# Changes to a minibinder against a DUF551 domain-containing protein

The target was a DUF551 domain-containing protein from Pseudomonadaceae.

Target sequence, possibly a single domain: MSDWISVNDDRRPEHRCDLLVSVKYIRRYENEDGSQAEEEGSEVAMGEYVPICNHRALSYFDSYSAPHGDDWWITHWQPLPAPPTE

Starting binder sequence: SSRAEIEAAMAEIDEEIDGYADEIQMYLDLYAATESPEKYREYRDEIRALTPILDKLDAQFDELEALL

Computed backbone of the complex, before any changes:
């Protein structure tokens, strides 16, 4: 089984790298009748671990895509799978 | 003298790093504590904006350190 690591866990990659991120989002839109609607969802995306590195051990995770608007956040990450050996 | 001047410049950069690092740490803490999607976006944008500033300062510090 693949193990997703919470962004609140202390584990981090050793270096800046591409990885998989689990993204939660809220998509907002207006119905034909003028009323407002929200849809919550989640998806897997390609993202990046960004060390802000000096001796401060600061870092964050980011996503390369936001296809459902700007109301999103990352909850988990995991390393990219190794490429096939054949 | 030249060594002392380099070390003084490094100390000034380190103070700037400390200030921006404290600001980023504040947004990271707020991000971890919030339950509001609008606040996630706000804090993410602030972190993204501050990161290149800190990267540049960190690189300048390393360049000066390499002269020692």
């Amino acid at each position: 089984m693949s193990d997703w690591i919470s962004v609140n866990d202390d584990r981090r990659p050793e270096h800046r790298c591409d990885l998989l991120v689990s993204v939660k989002y809220i998509r907002r839109y207006e119905n034909e009748d003028g009323s407002q609607a929200e849809e919550e969802g989640s998806e897997v995306a390609m993202g990046e671990y960004v060390p802000i590195c000096n001796h401060r051990a600061l870092s964050y995770f980011d996503s390369y895509s936001a296809p459902h608007g700007d109301d999103w956040w990352i909850t988990h990450w995991q390393p990219l799978p190794a490429p096939p050996t054949e | 003298s030249s060594r002392a001047e380099i070390e003084a410049a490094m100390a000034e950069i380190d103070e700037e790093i400390d200030g921006y690092a404290d600001e980023i740490q504040m947004y990271l803490d707020l991000y971890a504590a919030t339950e509001s999607p609008e606040k996630y976006r706000e804090y993410r944008d602030e972190i993204r904006a501050l990161t290149p500033i800190l990267d540049k300062l960190d690189a300048q510090f390393d360049e000066l350190e390499a002269l020692l």

All structures and binding effects described here were predicted by computation, and none was measured.

Trial 1. The change was P to A at binder position 37, where the helix 2 proline lay against target I26, D71 and W73. The predicted effect was neutral, and the starting design remained the incumbent. Alanine still met I26 and D71 but not W73, suggesting that this contact of the proline ring contributed little by itself.

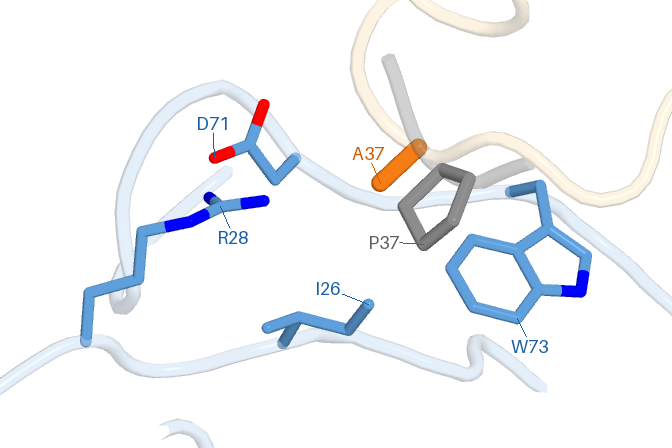
P to A at position 37, with the old side chain gray, the new one orange, and target I26, R28, D71 and W73 blue. In every panel, a dashed line is a polar contact in that particular model; the description keeps to bonds found in a majority of the models.

Trial 2. The change was L to F at position 28 in helix 1, where leucine grazed target L58, S59 and Y60. Predicted binding was essentially unchanged, so leucine stayed. The ring settled against target I52, L58 and Y60, while binder Q25 lost its contact with L58, so the added packing may have been offset.

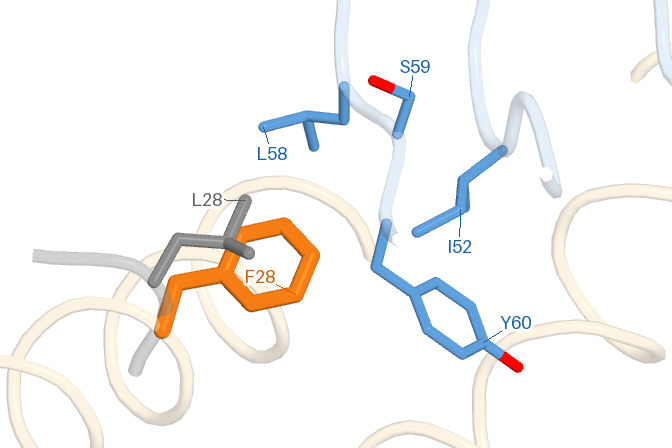
L to F at position 28, beside target I52, L58, S59 and Y60.

Trial 3. The changes were E to P at position 38 and Y to K at position 40, both in helix 2. The glutamate had brushed target R28 and D71, and the tyrosine had rested on target W73. The pair brought a large predicted gain and became the incumbent. Proline only skimmed D71, lysine kept the W73 contact, and binder D18 gained a backbone hydrogen bond with target R56. Removing an acid and adding a base may have suited the target's acidic D70 and D71 loop, and proline may have steadied the start of the helix, but neither change was tested alone.

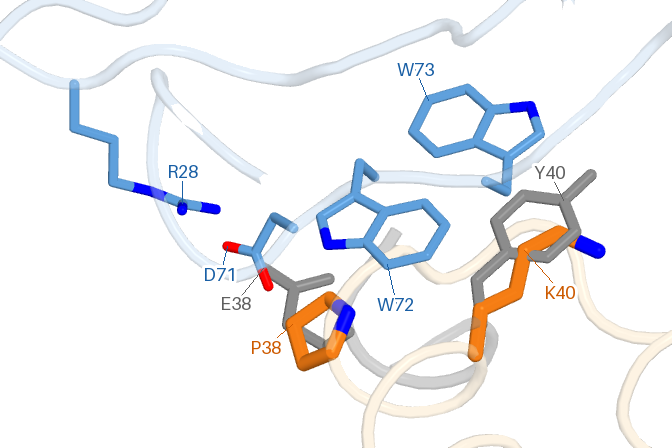
Y to K at position 40 and E to P at position 38, with target R28, D71, W72 and W73.

Trial 4. This trial combined Q to N at position 25, K to V at position 40 and L to F at position 54. The old residues had contacted target L58, W73 and I52, respectively. The set was computed to be unfavorable and was dropped. Phenylalanine reached target C53 as well as I52, but asparagine and valine made only marginal contacts, and target R56 shifted from binder A21 and D22 toward D14 and I17. The shorter side chains may have given up more than the ring added.

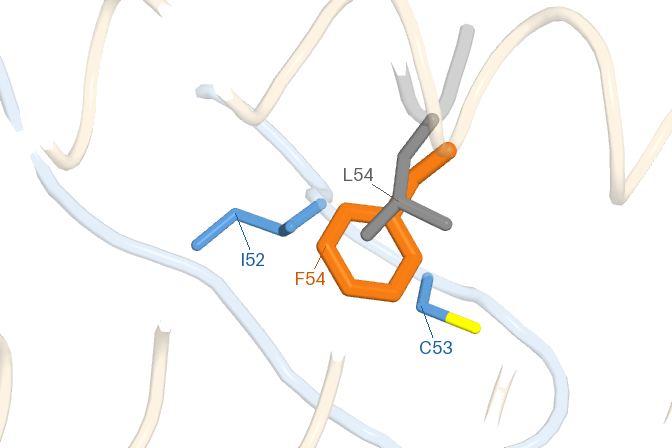
L to F at position 54, next to target I52 and C53.

Trial 5. Helix 1 received D to S at position 22 and L to I at position 28. The aspartate had formed a salt bridge with target R56, and the leucine had leaned on target L58. The pair was predicted to diminish binding sharply, and the incumbent stood. Serine found no lasting partner, and isoleucine only brushed target I52, L58 and S59. The missing charge pair, a poorer fit of the beta-branched side chain, or both could have been responsible.

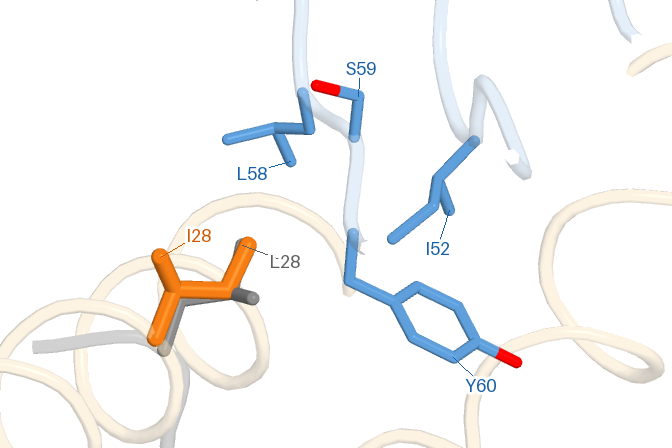
L to I at position 28, with target I52, L58, S59 and Y60.

Trial 6. The changes were D to E at position 22, which had paired with target R56, and R to E at position 41, which had lain against target D70 from helix 2. The result was a large predicted loss, and neither was kept. Binder E22 retained the charge but not the salt bridge, E41 put a negative charge beside D70, and binder Q25 and L28 came away from target L58. Repulsion and a displaced helix 1 were both plausible causes.

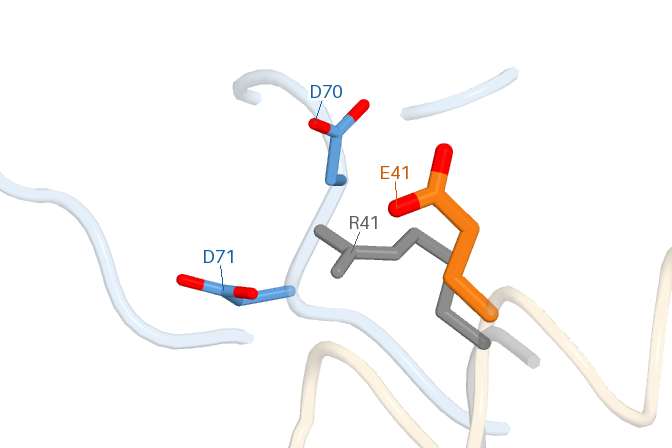
R to E at position 41, near target D70 and D71.

Trial 7. This trial made Q to V at position 25, L to F at position 28 and R to Y at position 41. The first two residues had touched target L58, and the arginine target D70. The variant was far inferior by the score and was discarded. It could not be placed reliably on the target, so no contacts explained the result. Phenylalanine at 28 had been tolerated alone in the starting design, which cast suspicion on the other changes or the combination.

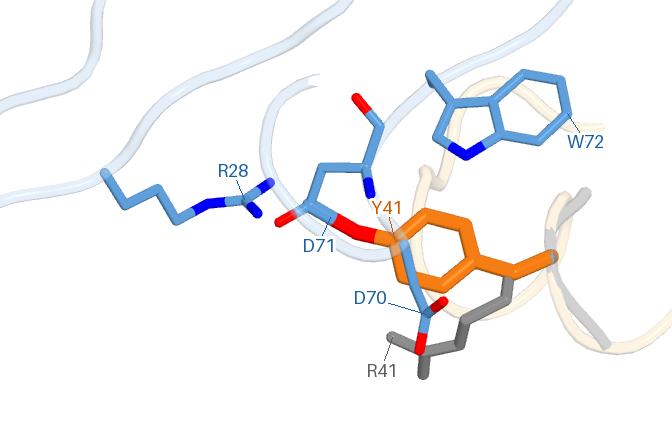
R to Y at position 41, with target R28, D70, D71 and W72.

Trial 8. The change was L to I at position 54, where leucine had sat against target I52. The variant was level with the incumbent by the score and was not adopted. Isoleucine contacted target I52 and C53, and binder D58 gained a hydrogen bond to the backbone of target N54. Either aliphatic side chain seemed adequate, and the extra contacts brought no evident benefit.

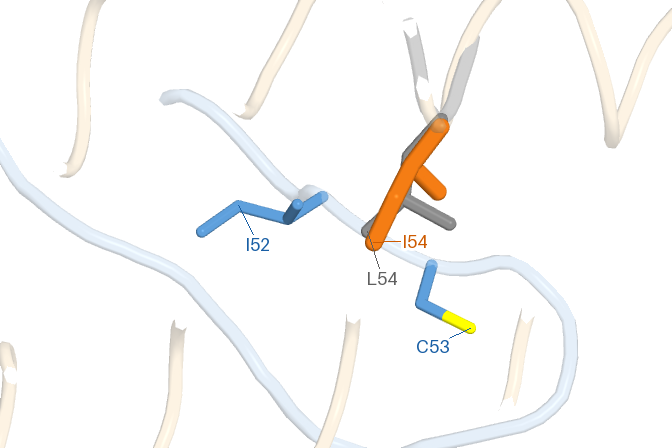
L to I at position 54, beside target I52 and C53.

Trial 9. The changes were P to F at position 37, P to H at position 38 and K to V at position 40. Binder P37 had covered target I26, D71 and W73, P38 had grazed D71, and K40 had rested on W73. The predicted effect was strongly negative, and the incumbent stayed. Phenylalanine spread over target I26, R28, E38 and W73, histidine had no consistent partner, and valine touched W73. Farther away, binder D55 lost its salt bridge with target R16. Added bulk, the missing prolines or the lost positive charge may have altered how helix 2 sat.

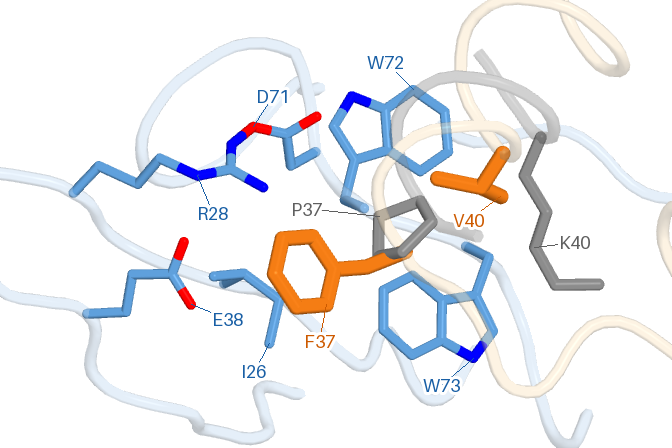
P to F at position 37 and K to V at position 40, with target I26, R28, E38, D71, W72 and W73.

Trial 10. This trial paired L to I at position 28 with Y to I at position 31. The leucine had contacted target L58, and the tyrosine had lightly touched target W72, W73 and I74. The pair was computed to be highly unfavorable and was set aside. No dependable binding arrangement emerged, leaving the cause uncertain. Beta-branched residues generally suit helices less well, and isoleucine also lacks the reach of tyrosine.

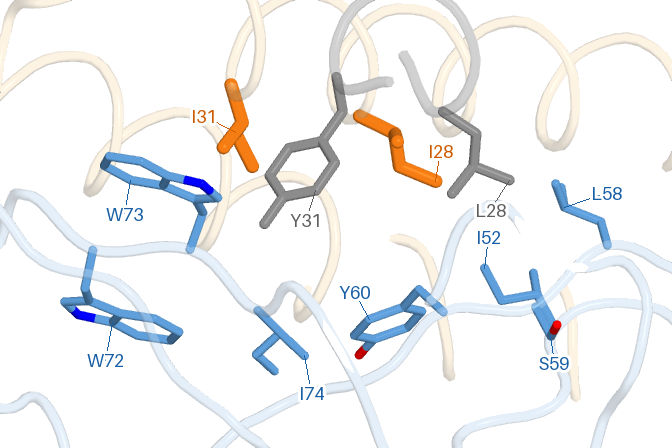
L to I at position 28 and Y to I at position 31, with target I52, L58, S59, Y60, W72, W73 and I74.

Trial 11. The change was D to W at position 55 in helix 2, where aspartate had made a salt bridge with target R16. It was predicted to boost binding and was carried forward. Tryptophan lay against target R16 and V50 and hydrogen-bonded to the backbone of P51, while binder D58 bonded to the backbone of target N54. Packing and a hydrogen bond donor apparently served this target strand better than the charge pair had.

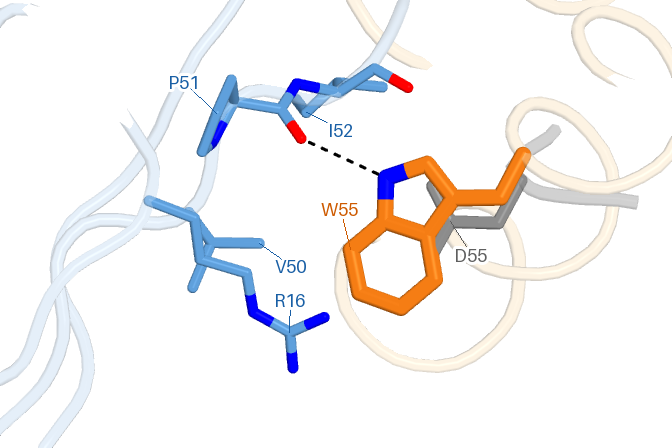
D to W at position 55, with target R16, V50, P51 and I52.

Trial 12. The changes were Q to M at position 25, R to G at position 41 and I to Q at position 47. In the incumbent, Q25 had only skimmed target L58, while R41 and I47 had pressed on target D70 and Y60, respectively. A large predicted loss followed, and none was retained. Methionine met L58 and glutamine still met Y60, but glycine scarcely reached D70. Binder T51 also left Y60, and W55 stopped resting on target R16. Glycine may have loosened helix 2, and a polar amide may have been a poorer partner for the aromatic ring.

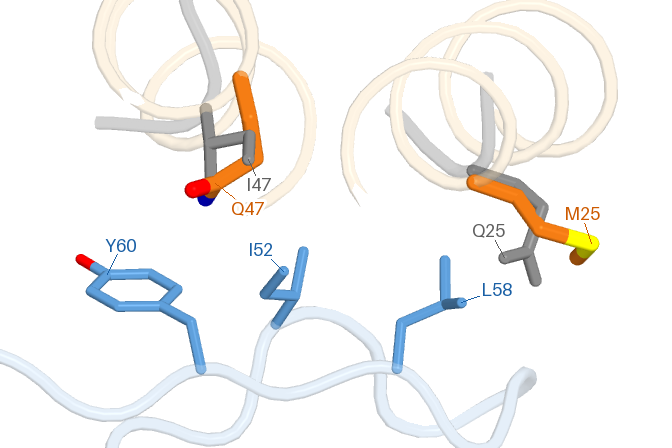
I to Q at position 47 and Q to M at position 25, with target I52, L58 and Y60.

Trial 13. This trial combined I to A at position 24, W to Q at position 55 and Q to E at position 60. Binder I24 had contacted target I52, W55 had engaged target R16, V50 and the P51 backbone, and Q60 had no regular target partner. The set was superior by the score and became the incumbent. Glutamine kept the P51 hydrogen bond without the ring's packing, alanine grazed target L58, and binder L28 now reached I52. This suggested that a large ring at 55 was dispensable and that L28 could cover for I24, although no single change could be credited.

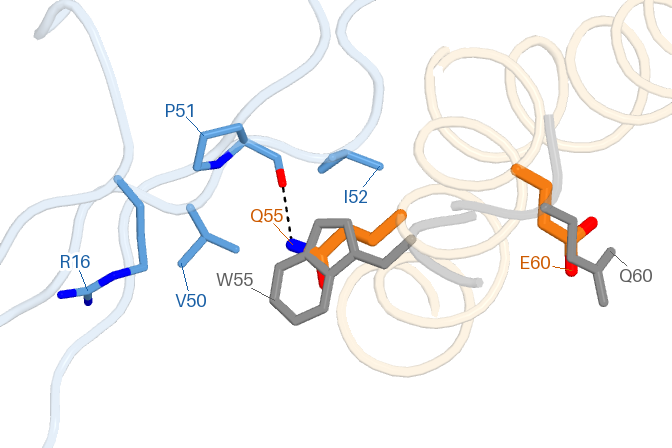
W to Q at position 55 and Q to E at position 60, with target R16, V50, P51 and I52.

Trial 14. The changes were Y to V at position 31 and T to Q at position 51. The tyrosine had brushed target W72, W73 and I74, and the helix 2 threonine had rested on target Y60. The predicted effect was strongly negative, so the incumbent held. Glutamine hydrogen-bonded to target R16 and the P51 backbone, but valine fell out of contact. Binder D22, Q25 and P37 lost their respective contacts with target R56, L58 and I26, hinting that the new bonds came with a costly shift of the whole binder.

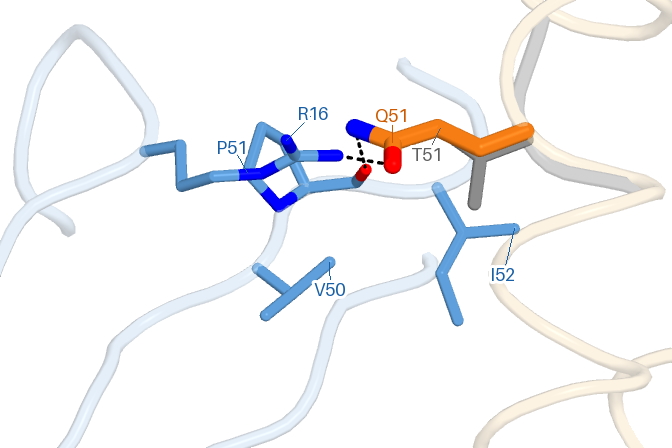
T to Q at position 51, with the old binder overlaid on the new pose, beside target R16, V50, P51 and I52.

Trial 15. The change was D to E at binder position 62, late in helix 2, where aspartate had glancing contact with target H55. It was computed to make no appreciable difference and was not kept. Glutamate made similarly faint contact with target N54, consistent with a position at the rim of the interface.

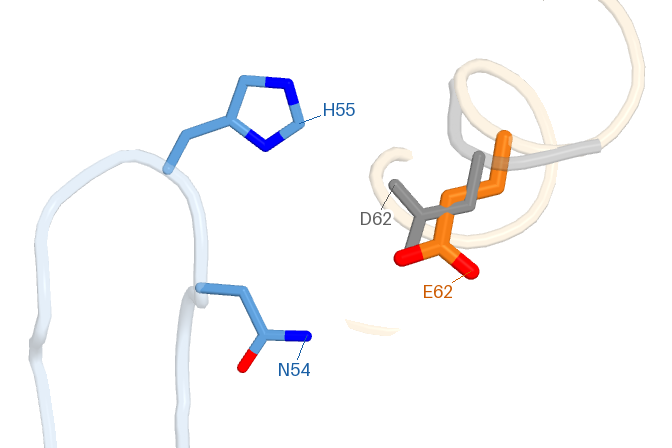
D to E at binder position 62, near target N54 and H55.

Trial 16. The changes were K to R at position 40, which had lain on target W73, and Q to N at position 55, which had bonded to the target P51 backbone. They were predicted to diminish binding and were dropped. Arginine stayed on W73, asparagine hydrogen-bonded to target R16 and the backbones of P51 and I52, and binder R41 formed a salt bridge with target D70. However, binder P37 lifted off target I26 and W73, so the added polar contacts may have come at the expense of overall fit.

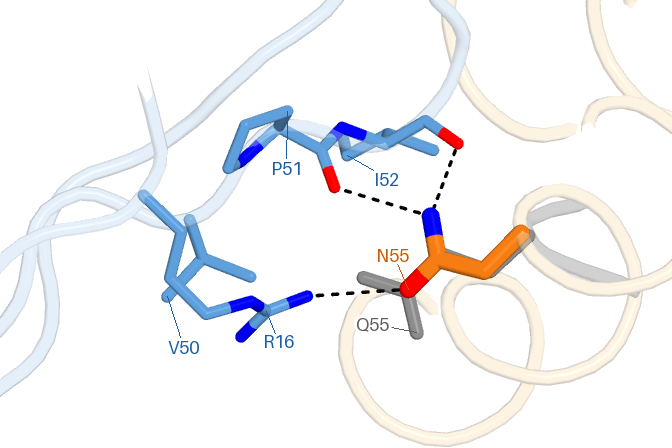
Q to N at position 55, with target R16, V50, P51 and I52.

The best design overall came from trial 13, with a confidently modelled interface and a large predicted gain over the start. It carried I to A at position 24, E to P at position 38, Y to K at position 40, D to Q at position 55 and Q to E at position 60.

Final binder sequence: SSRAEIEAAMAEIDEEIDGYADEAQMYLDLYAATESPPKKREYRDEIRALTPILQKLDAEFDELEALL

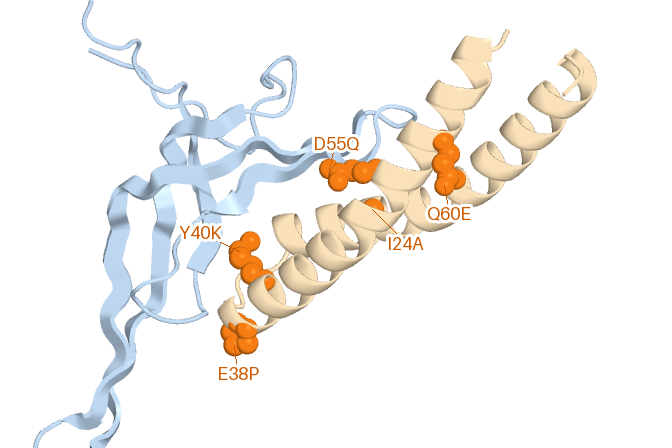
The final complex, with the target pale blue, the binder pale orange and side chains that differ from the start as orange spheres.

The predictions favored a binder that covered the target's hydrophobic strand residues and matched the charges around them. Binder L28 and L54 supplied nonpolar side chains to target I52, Q25 and L28 met target L58, and I47 and T51 met target Y60. Binder aspartates 18 and 22 paired with target R56, and binder R48 with target D62. Binder R44 bonded to the backbones of target D70 and W72, while binder I17, D58 and F61 surrounded target H55. Several of these positions were never varied, so their roles rested on the modelled contacts alone.

Near target D70 to W73, the favored combination was proline or alanine at 37, proline at 38, lysine at 40 and arginine at 41. At 55, the predictions preferred tryptophan or glutamine, each donating a hydrogen bond to the target P51 backbone. They disfavored variants that replaced binder D22, Q25, Y31, K40 or R41, or put isoleucine at 28, though all such changes came in combinations. Extra hydrogen bonds did not pay when established packing elsewhere was lost.